# Substitutions in a nanobody against a MoaD/ThiS family protein

The target is a MoaD/ThiS family protein from the TACK group.

Target sequence: MPKVNVNYFANLRELMGVREEKYKVKEGTTLADLLLTHIPNKHPKVSERWKIQVFEIEGGEIKYERDGTPSLKYLVLINGISYTSIREGKKRPGLRYKLKDGDDISILPPVGGG

Starting nanobody, numbered sequentially along the chain: EVQLVESGGGLVQPGGSLRLSCAASGFTSGYSLDYWVRQAPGKGLEWVSEISTDGSYIKYPDSVKGRFTISRDNAKNTLYLQMNSLRPEDTAVYYCAKIVLSSGGRISDYRGQGTLVTVSS

Modelled complex:
């Protein structure tokens, strides 16, 4: 089972109550599964605030992209690389990136418009 | 050498105002998020406000929304926190902080030494 580390920055440290934490997930778990399910399930008291802060919200619900993955407000890095920039061959898995043992995930508010 | 230096703290009566400043030096231009956190006596750190480098993203917790305003002067490399309608529960050491995202995706998180704000009759 992959073991991943999640790092929280800025307001997320207060929201989550920790600076970092580990998750043990089953093979095939995606970044989207981590953000939508594993993180809020570990922190049920703040799960709704997590949803509202991290995801784009439309009509009171998470906005989804055409590919069926959630639209994010926050930045997410996988091993120091934005999830949007990771390639598997010619494809970019985005939030469907399958978590690997030892992955280091960083989640932070937007750093600017650049 | 990077530095963040807060100033502007002090003693103020309830309902009063203070403006905190945070002078940044030694940072290269780039993508960053500036923020304020505070620590009341005997309590943990509480996030107070954050702003992106270009000012396009600003966020406050409900506890200070409408009373506190974060801003930047990029020409002076200075972050501000305007605090109005101060209450005794706003008493804390206020720290400015900065997250910098480098070209290699590396995240660096810096925090100043803090400035004390006391709100008391």
């Amino acid at each position: 089972m992959p073991k991943v580390n999640v790092n929280y920055f800025a307001n997320l440290r207060e929201l989550m109550g920790v600076r970092e934490e580990k998750y043990k997930v089953k093979e095939g778990t995606t970044l989207a599964d981590l953000l939508l399910t594993h993180i809020p399930n570990k922190h049920p008291k703040v799960s709704e605030r997590w949803k509202i802060q991290v995801f784009e919200i439309e009509g009171g619900e998470i906005k989804y992209e055409r590919d069926g993955t959630p639209s994010l407000k926050y930045l997410v890095l996988i091993n120091g690389i934005s999830y949007t920039s990771i390639r598997e061959g010619k494809k970019r898995p985005g939030l469907r990136y399958k978590l690997k043992d030892g992955d280091d995930i960083s989640i932070l508010p937007p750093v600017g418009g650049g | 050498e990077v530095q963040l230096v807060e100033s502007g703290g002090g003693l103020v009566q309830p309902g009063g105002s203070l403006r905190l400043s945070c002078a940044a030096s030694g940072f290269t231009s780039g993508y960053s998020l500036d923020y304020w956190v505070r620590q009341a006596p005997g309590k943990g750190l509480e996030w107070v406000s954050e702003i992106s480098t270009d000012g396009s993203y600003i966020k406050y917790p409900d506890s200070v929304k409408g009373r506190f305003t974060i801003s930047r002067d990029n020409a002076k490399n200075t972050l501000y926190l305007q605090m109005n309608s101060l209450r005794p529960e706003d008493t804390a050491v206020y720290y400015c902080a900065k997250i910098v995202l480098s070209s290699g995706g590396r995240i660096s998180d810096y925090r100043g030494q803090g400035t004390l704000v006391t709100v008391s009759s």

Every structure and outcome here is a computational prediction, and none comes from an assay.

## E50→D

The first candidate shortens E50 in the nanobody's CDR2, which hydrogen-bonds to target N11 and packs against both N11 and P109. It ranks worse than the starting design, which remains the baseline.

The complex is too uncertain to assign new contacts. Aspartate keeps the charge but is a methylene shorter, so it may struggle to reach N11.

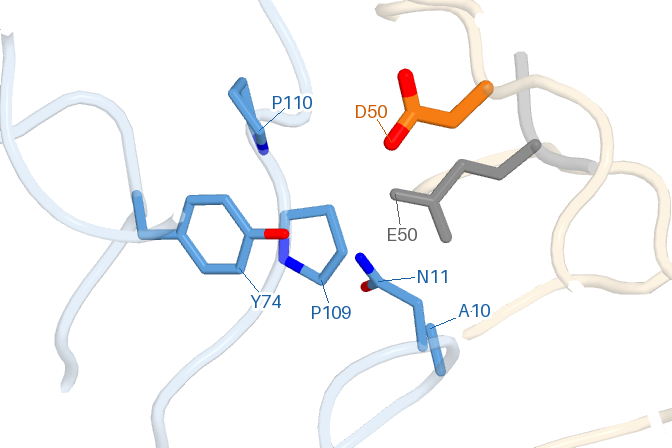
E50→D near target N11 and P109, with the old side chain in gray, the new one in orange and target residues in blue. In every panel, a dashed line is a polar contact in that particular model; the description keeps to bonds found in a majority of the models.

## I107→M

In CDR3, I107 rests on a hydrophobic patch formed by the target's strand residues F9, L77 and L108. With methionine here, the nanobody is predicted to bind more weakly.

No reliable binding geometry emerges. Methionine is also nonpolar, but its flexible, unbranched chain may fit the patch less well than compact isoleucine.

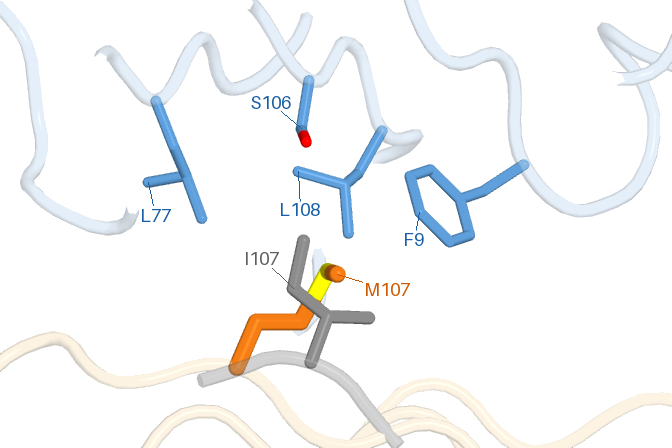
I107→M beside target F9, L77 and L108.

## I107→V

Valine trims a carbon from the same isoleucine, which faces target F9, L77 and L108. The ranking is essentially unchanged, and the baseline keeps I107.

V107 holds on to F9 and L108 but loses L77. A nonpolar, beta-branched shape therefore seems to matter more than the L77 contact itself.

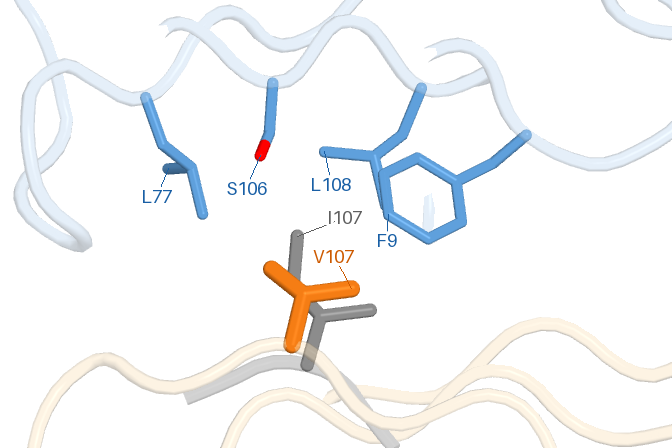
I107→V with target F9, L77, S106 and L108.

## Y57→T/D109→E

This candidate changes Y57 in CDR2, which lies against target P109 and P110, and D109 in CDR3, which forms a salt bridge with target R13. The modelled interface deteriorates.

Neither new side chain can be placed with confidence. Aromatic rings stack well on prolines, so losing tyrosine is a plausible cause, though the pair cannot separate the effects of the two substitutions.

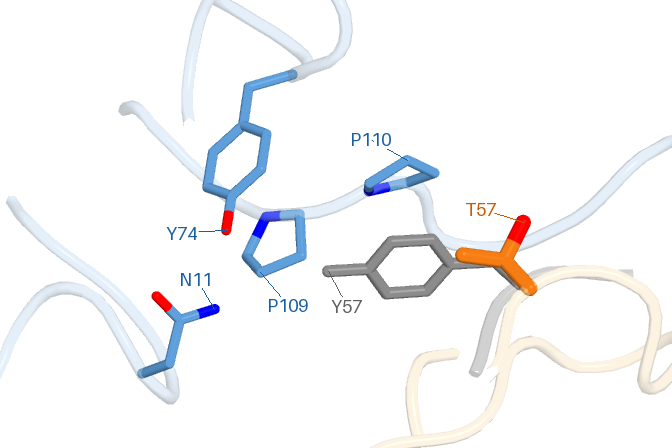
Y57→T laid onto the baseline pose, near target Y74, P109 and P110.

## Y35→L/Y57→I

Two nanobody tyrosines become aliphatic: Y35 in CDR1, which only grazes target R13, and Y57, which meets target P109 and P110. This candidate ranks far worse.

Its contacts are unresolved. Hydrophobicity alone may be a poor replacement for the flat ring at 57, and leucine may add a penalty at 35, but neither substitution is isolated here.

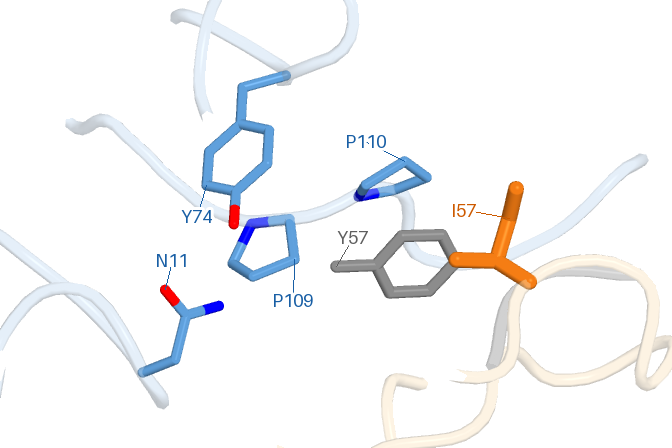
Y57→I superimposed on the baseline pose, with target Y74, P109 and P110.

## Y57→E/D109→G

Glutamate replaces the Y57 ring beside the target's prolines, while glycine removes the D109 side chain that pairs with target R13. Predicted binding is weaker.

There is no dependable pose to inspect. Either change could be costly, since one puts a charge next to nonpolar rings and the other gives up a salt bridge and may loosen CDR3.

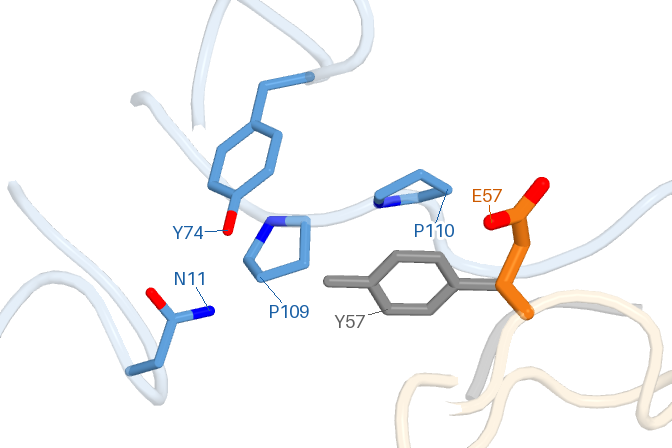
Y57→E overlaid on the baseline pose, near target N11, P109 and P110.

## Y57→S/I107→A

Small residues replace both Y57, on target P109 and P110, and I107, on target F9, L77 and L108. The result ranks below the baseline.

The nanobody's placement is uncertain. Serine and alanine probably leave both surfaces poorly covered, although each one's share of the loss is unknown.

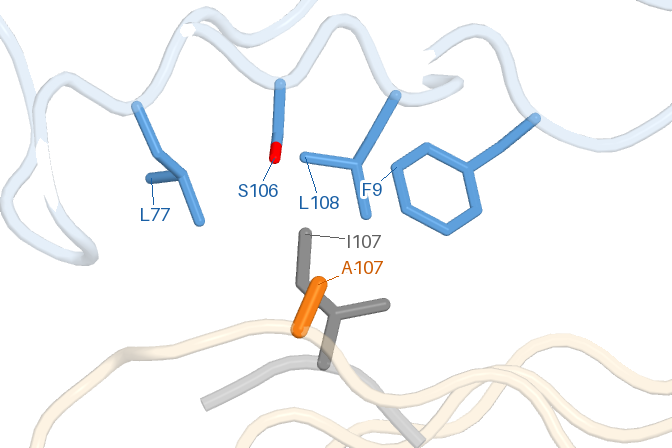
I107→A facing target F9, L77 and L108.

## I107→Q

Glutamine brings a polar amide to the spot where I107 meets target F9, L77 and L108. The nanobody is expected to bind more weakly.

The model offers no trustworthy contacts. An amide would find few hydrogen-bond partners among these side chains, and glutamine, like methionine, lacks the beta branch shared by isoleucine and valine.

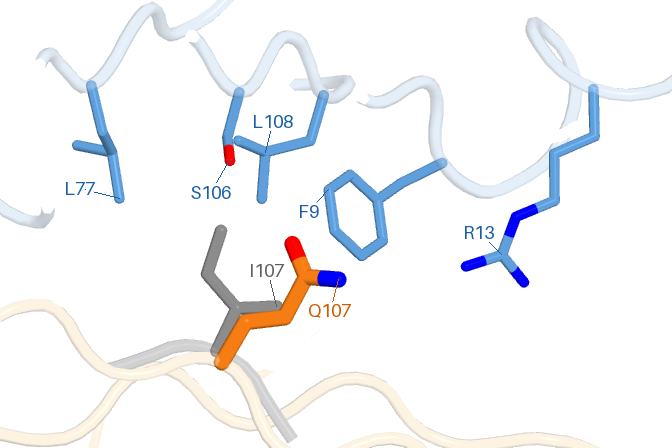
I107→Q laid onto the baseline pose, among target F9, R13, L77 and L108.

## Y35→W

The nanobody's Y35, in marginal contact with target R13, becomes the larger tryptophan. The candidate ranks worse.

Where the indole sits is unclear. It may be too bulky for the space near target A10 and R13, or it may disturb neighbouring nanobody residues.

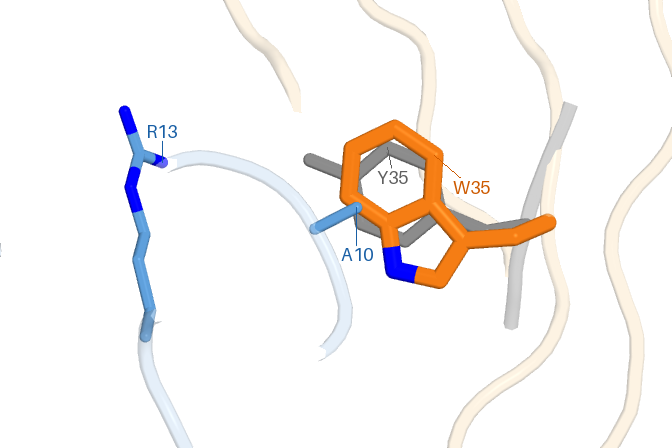
Y35→W next to target A10 and R13.

## Y57→T

Threonine now replaces Y57 on its own, removing the ring that lies on target P109 and P110. The modelled interface deteriorates.

Although no firm pose results, the comparison is informative: this substitution is harmful by itself, so the earlier Y57→T/D109→E outcome need not reflect on glutamate. Every candidate lacking Y57 has fallen behind, consistent with a need for its ring.

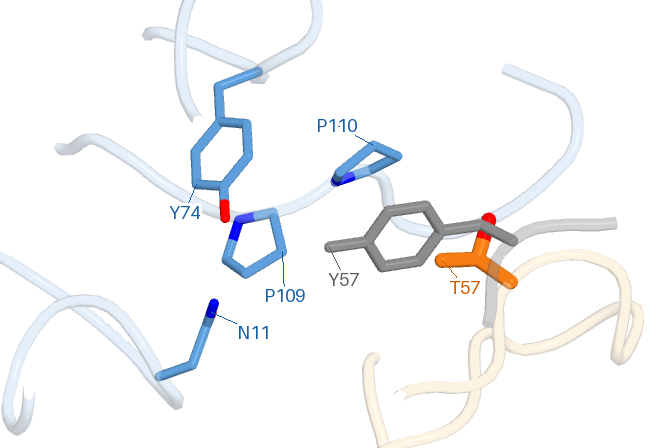
Y57→T with target N11, Y74, P109 and P110.

## S52→M

S52 in CDR2 brushes the target's C-terminal tail at P110, V111 and G112. Changing it to methionine weakens predicted binding, so the starting design is still the baseline.

The new contacts cannot be read reliably. A long side chain may crowd the tail, since light contact does not necessarily mean there is room to fill.

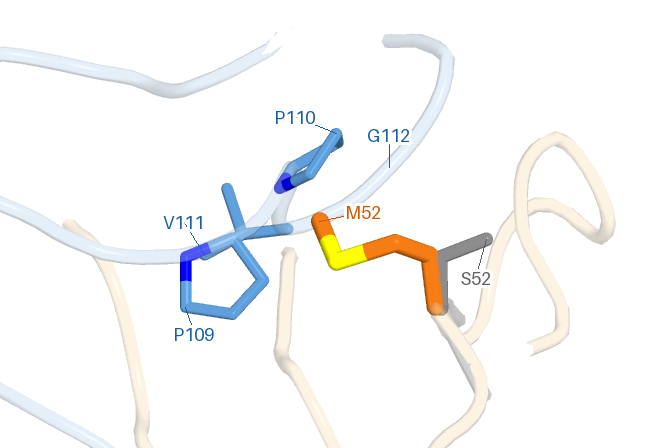
S52→M superimposed on the baseline pose, along target P109 to G112.

## K59→F

K59 in CDR2 packs against Q53, in a target helix. With phenylalanine in its place, the candidate ranks far better and becomes the baseline.

F59 packs on target N11, and its neighbours adjust. Framework residue W47 gains contact with target A10 and R13, and Y57 with target Y74, while E50 loses its packing on target P109 and I99 on target F9. A rigid, uncharged ring may seat this face of the nanobody better than a flexible lysine, spreading the benefit beyond the substituted position.

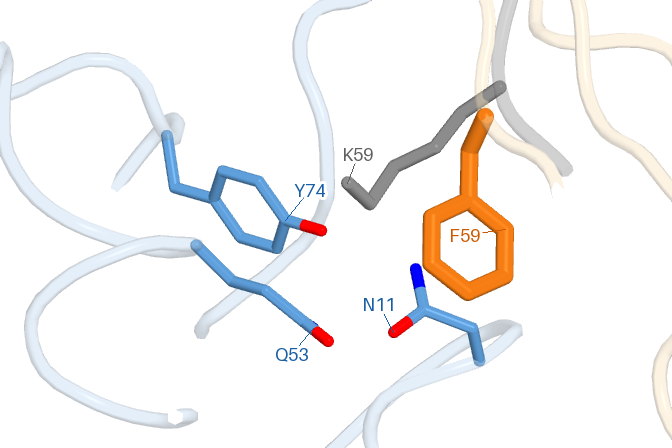
K59→F amid target N11, Q53 and Y74.

## G30→D

On the baseline carrying F59, aspartate replaces G30 in CDR1, which only skims the target's terminal G112, G113 and G114. Predicted binding stays about level, and glycine is retained.

D30 packs against G114, but the nanobody's Y31 loses contact with G112. One contact with a probably mobile tail seems simply to replace another.

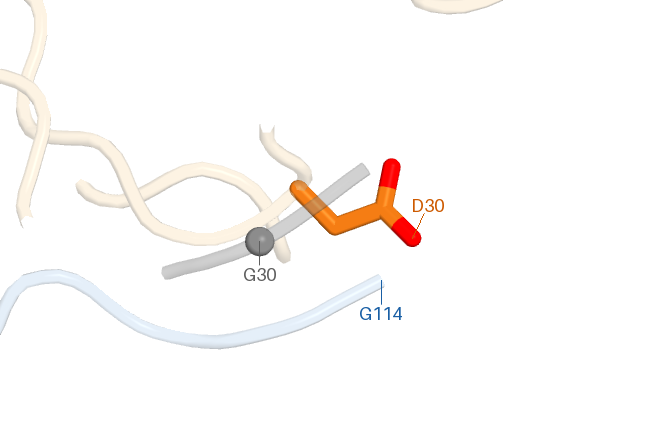
G30→D beside target G114.

## Y31→R/D109→E

In the baseline, Y31 of CDR1 lies along target V111, G112 and G113, and the nanobody's D109 pairs with target R13. With arginine at 31 and glutamate at 109, the candidate is predicted to bind more tightly. Both substitutions join F59 in the baseline.

R31 keeps V111 and G112 but not G113. E109 preserves the R13 salt bridge, adds one with target R19 and packs on target F9. Glutamate's longer reach is an attractive explanation, but neither substitution is tested alone, so the gain belongs to the pair.

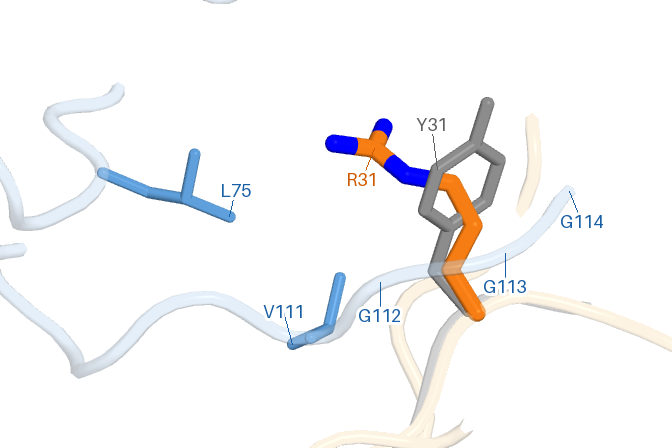
Y31→R with target L75 and V111 to G114.

## Y35→M

Methionine replaces the nanobody's Y35, which has no consistent target contact in the current baseline. The modelled interface improves, and M35 is carried forward.

M35 packs against target A10, and framework E46 now packs against target E14 despite their like charges. A slender, flexible chain may fit where aromatic rings do not, in keeping with the tryptophan result. Branched leucine might fit less easily, but it appears only alongside Y57→I and cannot be judged separately.

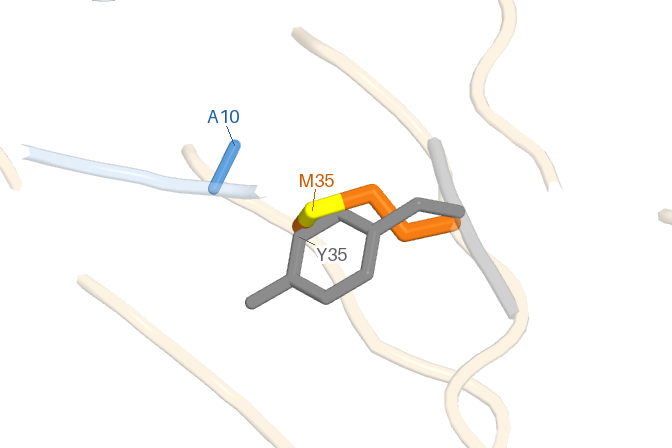
Y35→M next to target A10.

## S32→Q

Glutamine lengthens S32 in CDR1, which makes glancing contact with target V111 and G112. The ranking hardly moves, so the baseline keeps serine.

Backbone-to-backbone hydrogen bonds form between Q32 and target G112, and between G30 and target G114. R31 also regains packing on G112, while I99 loses contact with target A10. The cost of ordering a glycine-rich tail may offset the new bonds, though the contacts alone do not explain the tie.

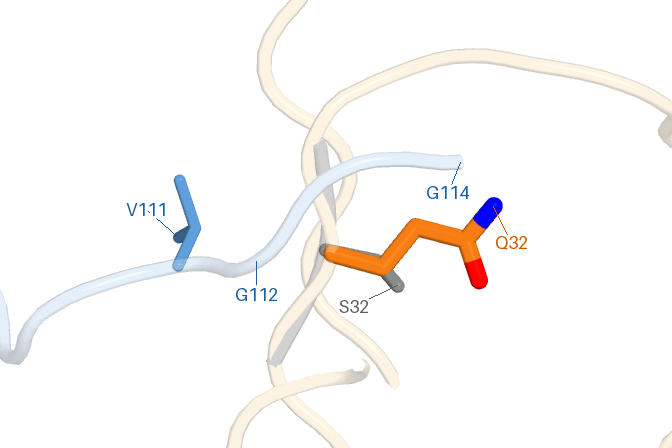
S32→Q near target V111, G112 and G114.

## L33→I

L33 in CDR1, which rests on target P109, becomes its isomer isoleucine. The candidate is predicted to bind about as tightly as the baseline, and L33 stays.

I33 touches target P110 and V111 as well as P109. Either aliphatic shape appears adequate, and the wider contact brings no evident advantage.

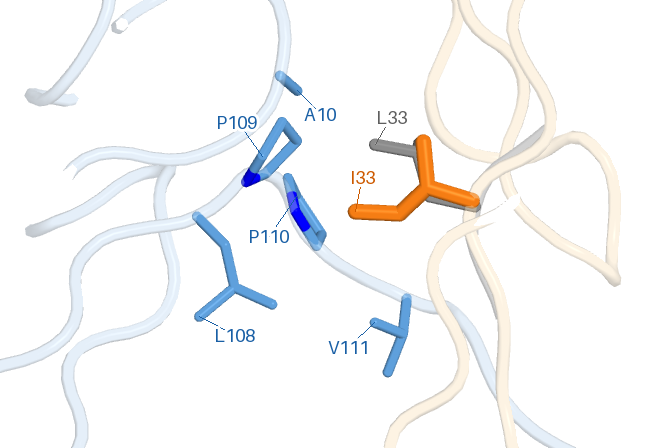
L33→I with target A10 and L108 to V111.

## The resulting nanobody

The best design overall carries Y31→R/Y35→M/K59→F/D109→E. It ranks far better than the start, and its interface is predicted with confidence.

Final sequence: EVQLVESGGGLVQPGGSLRLSCAASGFTSGRSLDMWVRQAPGKGLEWVSEISTDGSYIFYPDSVKGRFTISRDNAKNTLYLQMNSLRPEDTAVYYCAKIVLSSGGRISEYRGQGTLVTVSS

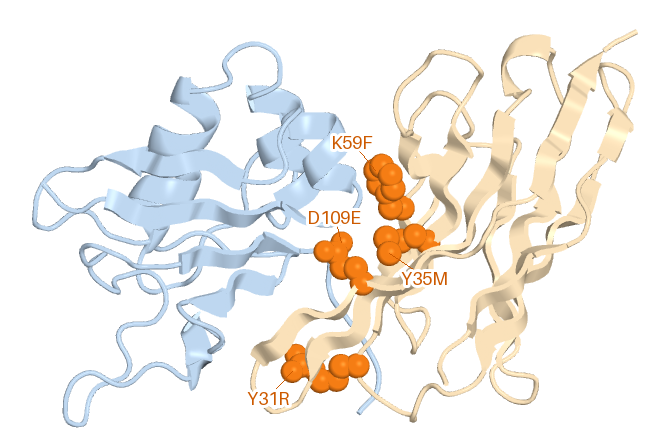
The final complex, with the target in pale blue, the nanobody in pale orange and side chains that differ from the start as orange spheres.

## What the predictions favor against this target

The predictions favor aromatic residues in and beside CDR2. In the final model, F59 packs on target N11 and Q53, while Y57 covers target K73, Y74, P109 and P110 and hydrogen-bonds to Y74. Framework W47, never varied, lies across target A10, N11, R13 and E14. Nearby, position 50 favors glutamate, which reaches target N11 to form hydrogen bonds.

The target's F9, L77 and L108 patch prefers a nonpolar, beta-branched residue at nanobody position 107, either isoleucine or valine. Methionine suits position 35 against target A10, and leucine or isoleucine serves at 33 against target P109. Glutamate at nanobody position 109, bridging target R13 and R19, is favored together with arginine at 31 along the target's tail.

The predictions argue against removing the ring at 57, shortening the acid at 50, putting methionine or glutamine at 107, or adding bulk with tryptophan at 35 or methionine at 52. Extra contacts with the target's tail from positions 30, 32 and 33 leave predicted binding about the same.